# Charge, backbone and shape: an antibody against a Paenibacillus esterase domain

A protein surface crowded with charged side chains is comfortable in water, and anything that covers it has to replace the interactions that water provided. That was the problem at this site on an SGNH hydrolase-type esterase domain-containing protein from an unclassified Paenibacillus. Glutamates and arginines lined its helices, with a few hydrophobic residues among them and in the adjoining strands and loops.

The binder was an antibody Fv, and a script chose mutations to try on the running best design. Nothing here was made or tested in a lab, so every structure and binding effect is a prediction.

Target sequence: MNELPSGATDLFERAYRHLLEETREVLPDTKLVLCEPFILEVGTLADNWVGWSRKLSDYREIVRQLSGEFGTVHVPLQAAFDRAASQTDAAYWLWDGVHPTAAGHALIAGEWLAAVKLF

Starting design: VH: QVQLVQSGAEVKKPGSSVKVSCKASGGTFSRYYYSWVRQAPGQGLEWMGRIMAPYRIINYAQKFQGRVTITADESTSTAYMELSSLRSEDTAVYYCASTRPGDPRLVFALAIWGQGTMVTVSS VL: DIQMTQSPSSLSASVGDRVTITCRASQGRRRWFAWYQQKPGKAPKLLIYDFSKLQTGVPSRFSGSGSGTDFTFTISSLQPEDIATYYCQQFYKGILTFGGGTKVEIK

Folding the sequences together gives this model.
Amino acid sequence: MNELPSGATDLFERAYRHLLEETREVLPDTKLVLCEPFILEVGTLADNWVGWSRKLSDYREIVRQLSGEFGTVHVPLQAAFDRAASQTDAAYWLWDGVHPTAAGHALIAGEWLAAVKLF
Amino acid sequence: QVQLVQSGAEVKKPGSSVKVSCKASGGTFSRYYYSWVRQAPGQGLEWMGRIMAPYRIINYAQKFQGRVTITADESTSTAYMELSSLRSEDTAVYYCASTRPGDPRLVFALAIWGQGTMVTVSS
Amino acid sequence: DIQMTQSPSSLSASVGDRVTITCRASQGRRRWFAWYQQKPGKAPKLLIYDFSKLQTGVPSRFSGSGSGTDFTFTISSLQPEDIATYYCQQFYKGILTFGGGTKVEIK
């Protein structure tokens, strides 16, 4: 069995970095907005929440570090969804813990606009 | 645009530590990146590390990993660099330098520089 | 970390001469490349970033070019105030690296 040189997060980081490098090359003056991935504890995600939460945390950290490295706008969506879910049922925002409802989309849009405005 | 003013010159004994401050004014402290660069007498520039204040991410040059600590205090708009286990070859001028990430072409460079802080390590 | 080879380490030229300094980086991209000027007793000053773009207020006699990992800094007509040490700089994966410097003097 041939062992790959890196894990899934390693491949994600290299691919994302390459995309950002190419984007800067082609569009050197364009402001970029990086949104972190997000989940909430709903349905099948609740069955292994520790596992899912840990997995997404690794990808979230990669996005945050690339945002700093490339000087992009960073939208902290997981924190926004965590705050929203502390006030109402999580499924109100992400119906299966992954896909936004109409309210979830409104939350994303609001956080996106706030992050861009502050940048 | 931020202006950077550094703490005054220091004379230190081998084995001790030094902590240099870099006070930022004229901008929003937490929106800038702060690097530390040193220059031994008659020598070239040597990047030590950077704090990306908006993201609270710190990178260190491999040579200084384990001896340098870079921190920031938003309440006083001050970045700090602390170098431990000082040796005579650490005698240098220490600069803080900054850039704002809002210009995607400048984020990879050092646009704003402090005046430098001379640190002399002698027995 | 990146290996940076800057040459020459020093040079002398006459006022009005074209001066060329080169850097080779082991890694990185041209978008992440910069040039600095440092006069004795002073902090470095950013001259060129994004490999070829002049910082505001920098005279047009200064220019930068490059491809791949090979970069060139040019002073088209050397002036007395250009006596300084010049440094290249590369960025790769969060790490900044300076070249060894080039001291420029007037003959």

Numbering runs sequentially along each chain, without an antibody numbering scheme. Binder residues are marked VH or VL, and all others belong to the target.

## 1. VH Arg31 to Gly and VH Arg105 to Gln

VH Arg31, in CDR-H1, only grazed Leu118 and Phe119. VH Arg105, in CDR-H3, lay against Pro28 and formed a salt bridge with Asp29.

The pair came out far behind in the prediction, with no reliable binding pose. Glutamine cannot supply the charge for that bridge, and glycine may have loosened CDR-H1, but their effects could not be separated.

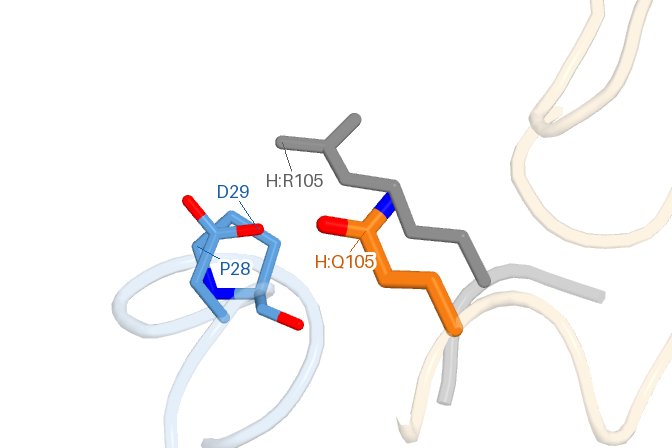
VH Arg105 to Gln beside Pro28 and Asp29, with the old side chain gray, the new one orange and target residues blue. Throughout, dashed lines are the polar contacts of just the one model drawn; some don't hold up in repeat predictions, and the text doesn't count them.

## 2. VH Val107 to Leu

VH Val107, in CDR-H3, rested against Phe70.

Predicted affinity decreased sharply, and the model could not place the antibody with confidence. Leucine is longer and branches farther from the backbone, so it may have fitted poorly in this version of the loop.

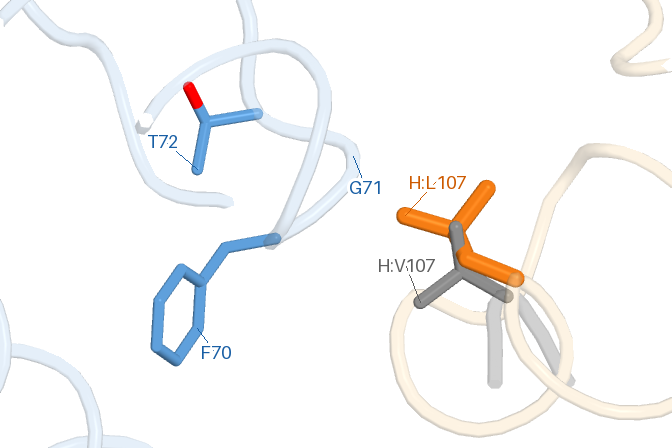
VH Val107 to Leu, laid onto the earlier design's pose, near Phe70, Gly71 and Thr72.

## 3. VH Tyr33 to Ser and VH Gly102 to Val

VH Tyr33, in CDR-H1, covered Gly68 and hydrogen-bonded to its backbone. VH Gly102, in CDR-H3, brushed the target's Lys31 and Phe119.

The calculation strongly disfavored the pair and gave no dependable pose. Serine was probably too short to replace tyrosine, and valine may have crowded or strained the loop. Either could have been enough.

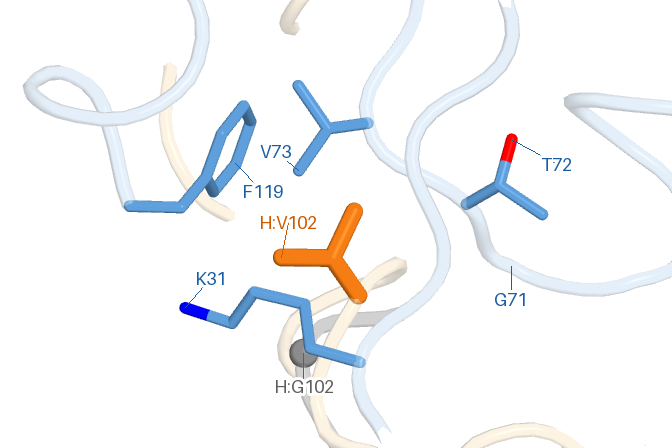
VH Gly102 to Val, with the target's Lys31, Gly71, Thr72, Val73 and Phe119.

## 4. VH Pro101 to Leu

VH Pro101, in CDR-H3, made only glancing contact with Gly71 and Phe119.

This design came out ahead in the prediction and became the running best. The leucine packed against Phe119, as VH Arg31 now did too. VH Arg50 and VH Tyr55 gained hydrogen bonds to the backbones of Glu69 and His74, respectively, while VH Met52 left Gly68. A longer hydrophobic side chain probably helped by shielding the phenylalanine ring from water.

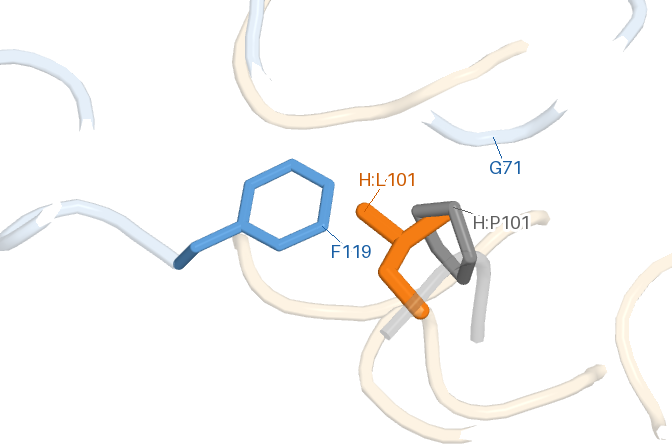
VH Pro101 to Leu beside Gly71 and Phe119.

## 5. VH Tyr55 to Trp

VH Tyr55, in CDR-H2, sat against Val73, His74 and Phe119. It hydrogen-bonded to the backbone of His74 and, through its own backbone, to Arg64.

The variant ranked worse. Tryptophan kept those bonds and most of the packing but traded Phe119 for Leu118, as did VH Arg31. Packing also disappeared between VH Tyr33 and Gly68, and between VH Ile57 and Gln65. The larger ring seemed to fit at its neighbors' expense.

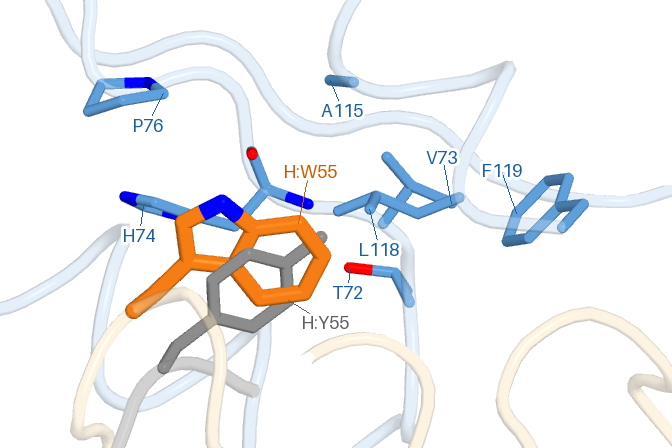
VH Tyr55 to Trp among Val73, His74, Leu118, Phe119 and nearby target residues.

## 6. VL Arg31 to Asn and VL Gly94 to Val

VL Arg31, in CDR-L1, had touched Glu25 and Pro28 at the start but had no steady contact in the running best. VL Gly94, in CDR-L3, hydrogen-bonded to Glu69 through its backbone.

Predicted affinity fell steeply, and no trustworthy pose emerged. Valine may have distorted the backbone that met Glu69, though losing a positive charge near the acidic helix could also have mattered.

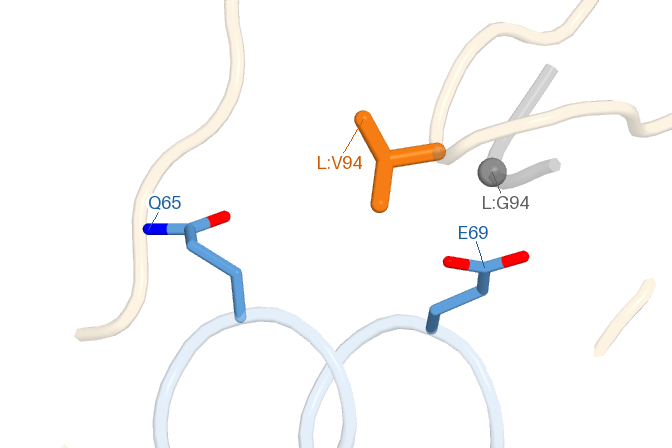
VL Gly94 to Val near Gln65 and Glu69.

## 7. VH Arg50 to Tyr and VL Phe91 to Tyr

VH Arg50, in CDR-H2, hydrogen-bonded to the backbones of Gly68 and Glu69. VL Phe91, in CDR-L3, leaned on Glu69.

The pair ranked far worse, and the pose shifted. VL Tyr91 hydrogen-bonded to Arg17 and Glu21, but VH Tyr50 merely skimmed Arg17, and VH Tyr33 lost its hold on Gly68. Arginine suits the exposed carbonyls at a helix end, so its removal may have released an anchor, although the new VL hydroxyl could also have driven the shift.

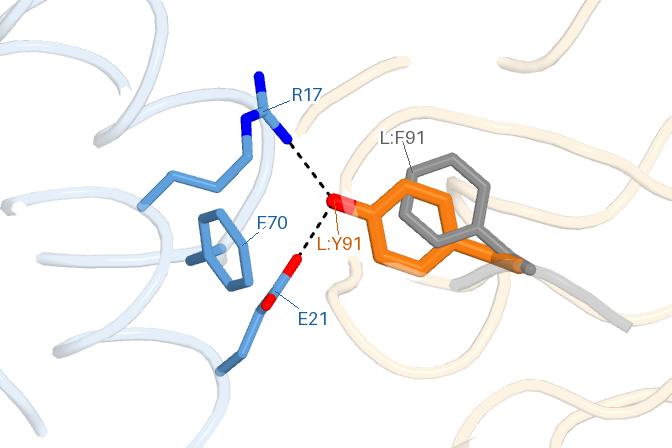
VL Phe91 to Tyr, with the old binder laid onto the new pose, beside Arg17, Glu21 and Phe70.

## 8. VL Arg31 to Val

VL Arg31 still had no persistent partner on the target.

The calculation disfavored this mutation by a wide margin. Valine found no partner either, while VL Trp32 lost Phe70, VL Gly94 lost Glu69 and VH Arg31 stopped packing on Phe119. Contacts at the mutated position did not explain the result. The arginine may have shaped its loop or attracted the acidic helix from a distance.

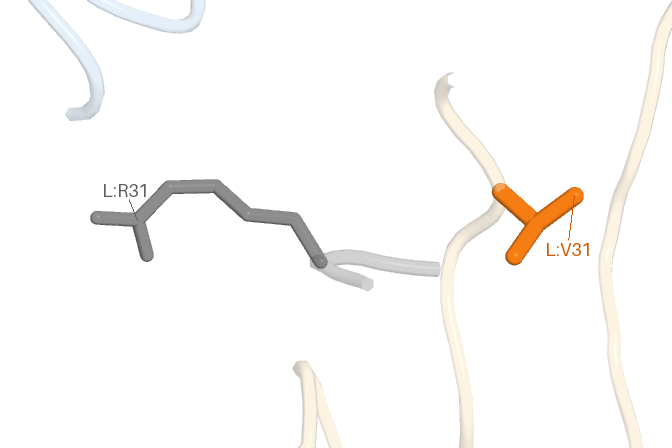
VL Arg31 to Val, with the old binder laid onto the new pose and no target residue close enough to draw.

## 9. VL Arg29 to Asn and VL Arg31 to Tyr

In CDR-L1, VL Arg29 lightly touched His18 and Glu21, and VL Arg31 lacked a steady contact.

The design fell far behind in the prediction, and its pose was uncertain. Both mutations removed positive charge near Glu21, Glu22 and Glu25, which fitted an electrostatic explanation without proving it.

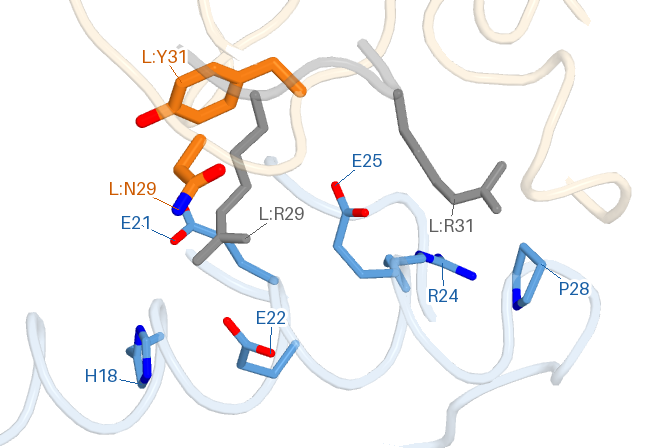
VL Arg29 to Asn and VL Arg31 to Tyr, laid onto the earlier design's pose, near His18, Glu21, Glu22, Arg24, Glu25 and Pro28.

## 10. VH Ile57 to His and VH Arg105 to Lys

VH Ile57, in CDR-H2, lay across Arg64, Gln65 and Gly68. VH Arg105 held Pro28 and its salt bridge to Asp29.

This variant ranked much worse. Both replacements kept the same partners, including the salt bridge, so the contacts offered no explanation. Histidine's polarity or lysine's more limited hydrogen bonding might have been responsible.

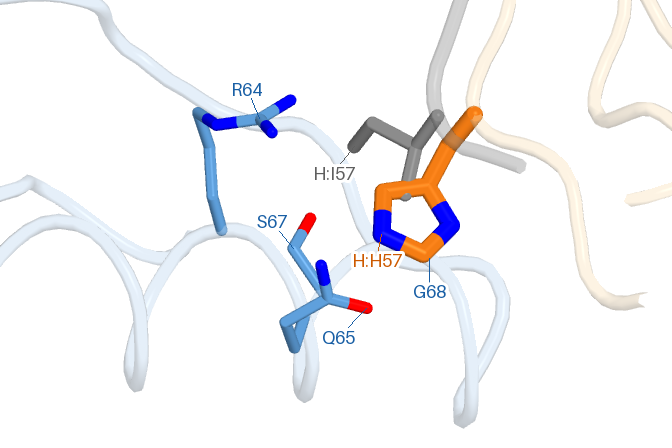
VH Ile57 to His against Arg64, Gln65, Ser67 and Gly68.

## 11. VH Pro104 to Thr and VH Val107 to Leu

In CDR-H3, VH Pro104 packed against Arg24 and Asp29, while VH Val107 by now only brushed Phe70.

Predicted affinity increased, and both mutations joined VH Leu101 in the running best. The threonine hydrogen-bonded to the backbone of Pro28, and the leucine lightly touched Arg24, Phe70 and Gly71. VH Pro54 and VH Tyr55 gained packing on Leu118, although some contacts were lost, including that of VH Phe108 with Phe70.

The same leucine had been strongly disfavored in trial 2. Replacing the prolines at VH 101 and 104 may have let the loop accommodate it, but whether it helped or was simply tolerated remained unknown.

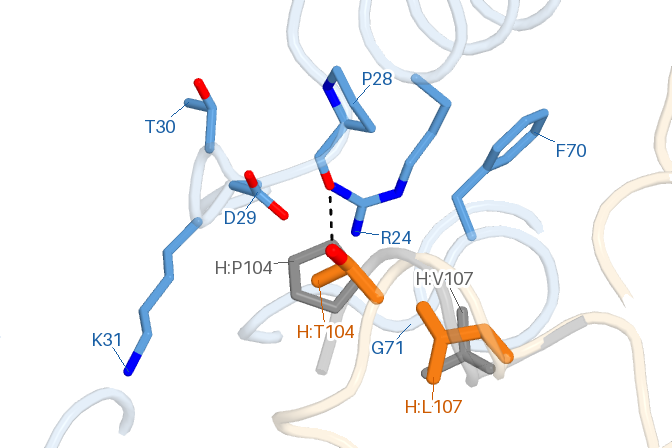
VH Pro104 to Thr and VH Val107 to Leu near Arg24, Pro28, Asp29, Phe70 and neighboring target residues.

## 12. VH Tyr33 to Thr and VH Arg56 to Asp

VH Tyr33 covered Gly68 and hydrogen-bonded to the backbones of Gly68 and Gly71. VH Arg56, in CDR-H2, bonded to Arg64 through its own backbone.

The prediction put this pair far behind. Aspartate preserved the backbone bond, but threonine made no lasting contact, and VH Ile57 lost Gly68. As in trial 3, a short side chain probably could not span the gap, though the charge reversal may have contributed.

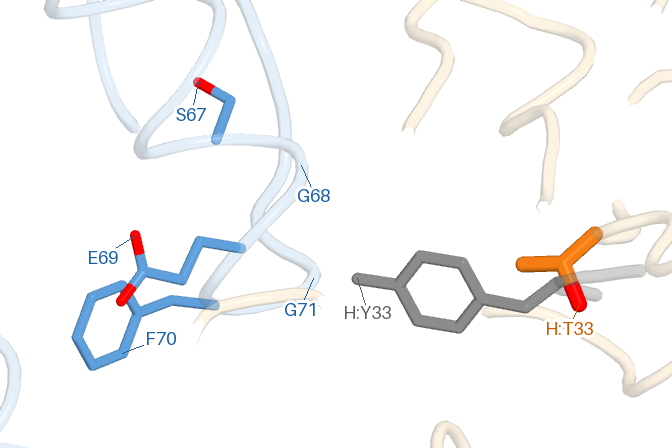
VH Tyr33 to Thr beside the target stretch from Ser67 to Gly71.

## 13. VH Arg31 to Lys and VL Leu96 to Phe

VH Arg31 packed against Phe119. VL Leu96, in CDR-L3, had no steady contact with the target.

The calculation favored the pair, and both were carried into the running best. Lysine kept the packing and added a hydrogen bond to the backbone of Phe119. The new phenylalanine made no steady contact, but nearby VL Gly94 regained its bond to Glu69, while VL Arg29 lost a salt bridge to Glu21. The gain could have come from the lysine, from indirect support of CDR-L3, or from both.

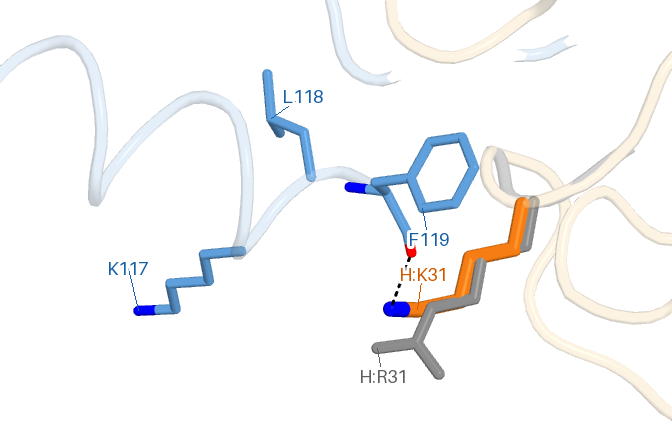
VH Arg31 to Lys beside Lys117, Leu118 and Phe119.

## 14. VH Leu101 to Ala and VL Trp32 to Tyr

VH Leu101 rested on Phe119, and VL Trp32, in CDR-L1, lay against Glu21 and Arg24.

Predicted affinity dropped substantially, and the antibody changed pose. Tyrosine hydrogen-bonded to Glu21 but no longer packed on Arg24. Alanine only grazed Gly71, and VH Lys31 also lost Phe119. Uncovering that ring was a plausible cost, consistent with trial 4, although the smaller VL aromatic may have shared responsibility.

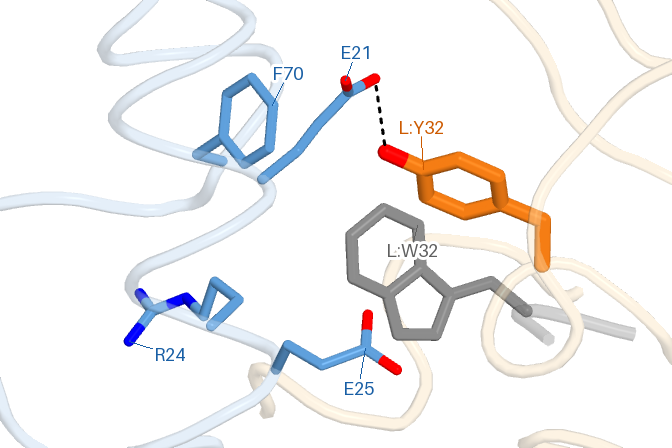
VL Trp32 to Tyr near Glu21, Arg24, Glu25 and Phe70.

## 15. VH Ile57 to Asp

VH Ile57 packed against Arg64, Gln65, Gly68 and His74.

The mutant ranked far worse and could not be positioned reliably. Although Arg64 offered an opposite charge, this spot seemed to need nonpolar packing, and aspartate is costly to strip of water. That reading also fitted the histidine in trial 10.

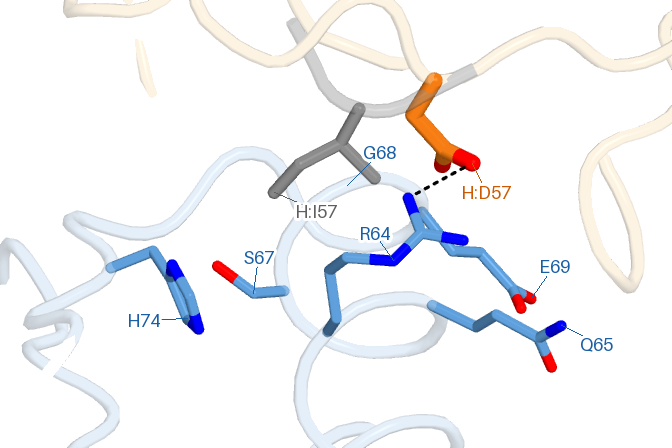
VH Ile57 to Asp among Arg64, Gln65, Gly68, His74 and nearby target residues.

## The resulting design

The overall best came from trial 13. It carried VH Arg31 to Lys, VH Pro101 to Leu, VH Pro104 to Thr, VH Val107 to Leu and VL Leu96 to Phe. It ranked far better than the start, with a confidently predicted interface.

Final design: VH: QVQLVQSGAEVKKPGSSVKVSCKASGGTFSKYYYSWVRQAPGQGLEWMGRIMAPYRIINYAQKFQGRVTITADESTSTAYMELSSLRSEDTAVYYCASTRLGDTRLLFALAIWGQGTMVTVSS VL: DIQMTQSPSSLSASVGDRVTITCRASQGRRRWFAWYQQKPGKAPKLLIYDFSKLQTGVPSRFSGSGSGTDFTFTISSLQPEDIATYYCQQFYKGIFTFGGGTKVEIK

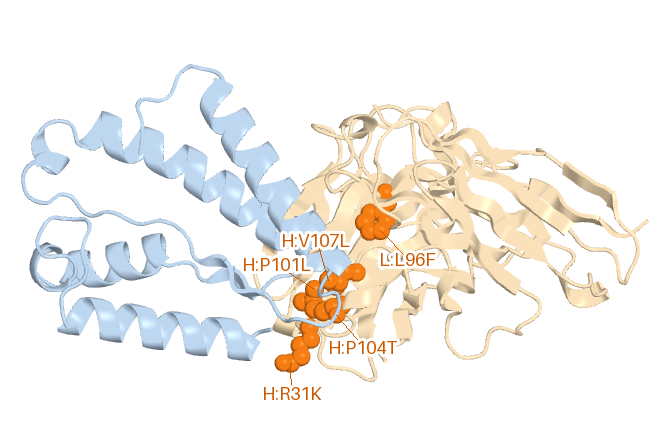
The whole final complex, with the target pale blue, the binder pale orange and side chains that differ from the start as orange spheres.

## What this target wants from a binder

The predictions favored hydrophobic cover around Leu118 and Phe119. Leucine at VH 101 had the most direct support, joined by tyrosine at VH 55 and the long, positive lysine at VH 31. Nonpolar isoleucine at VH 57 suited the helix face beside Gly68.

The exposed backbone from Gly68 to Gly71 appeared to need long-reaching hydrogen-bond donors, supplied by VH Tyr33 and VH Arg50. Along the acidic edge, the favored design paired VH Arg105 with Asp29 and VL Arg30 with Glu21 and Glu25. VH Thr104 bonded to the Pro28 backbone, while VH Phe108 and VL Trp32 flanked Arg24 with aromatic rings.

The calculation disfavored aspartate at VH 57, tryptophan at VH 55 and valine in place of VL Arg31, even though that arginine lacked a steady contact. Paired trials also cautioned against shortening VH 33 or 101, replacing VH Arg50 or VH Arg105, and putting valine at VH Gly102 or VL Gly94. Leucine at VH 107 was acceptable only in the altered CDR-H3, so the predictions favored judging each side chain together with its loop.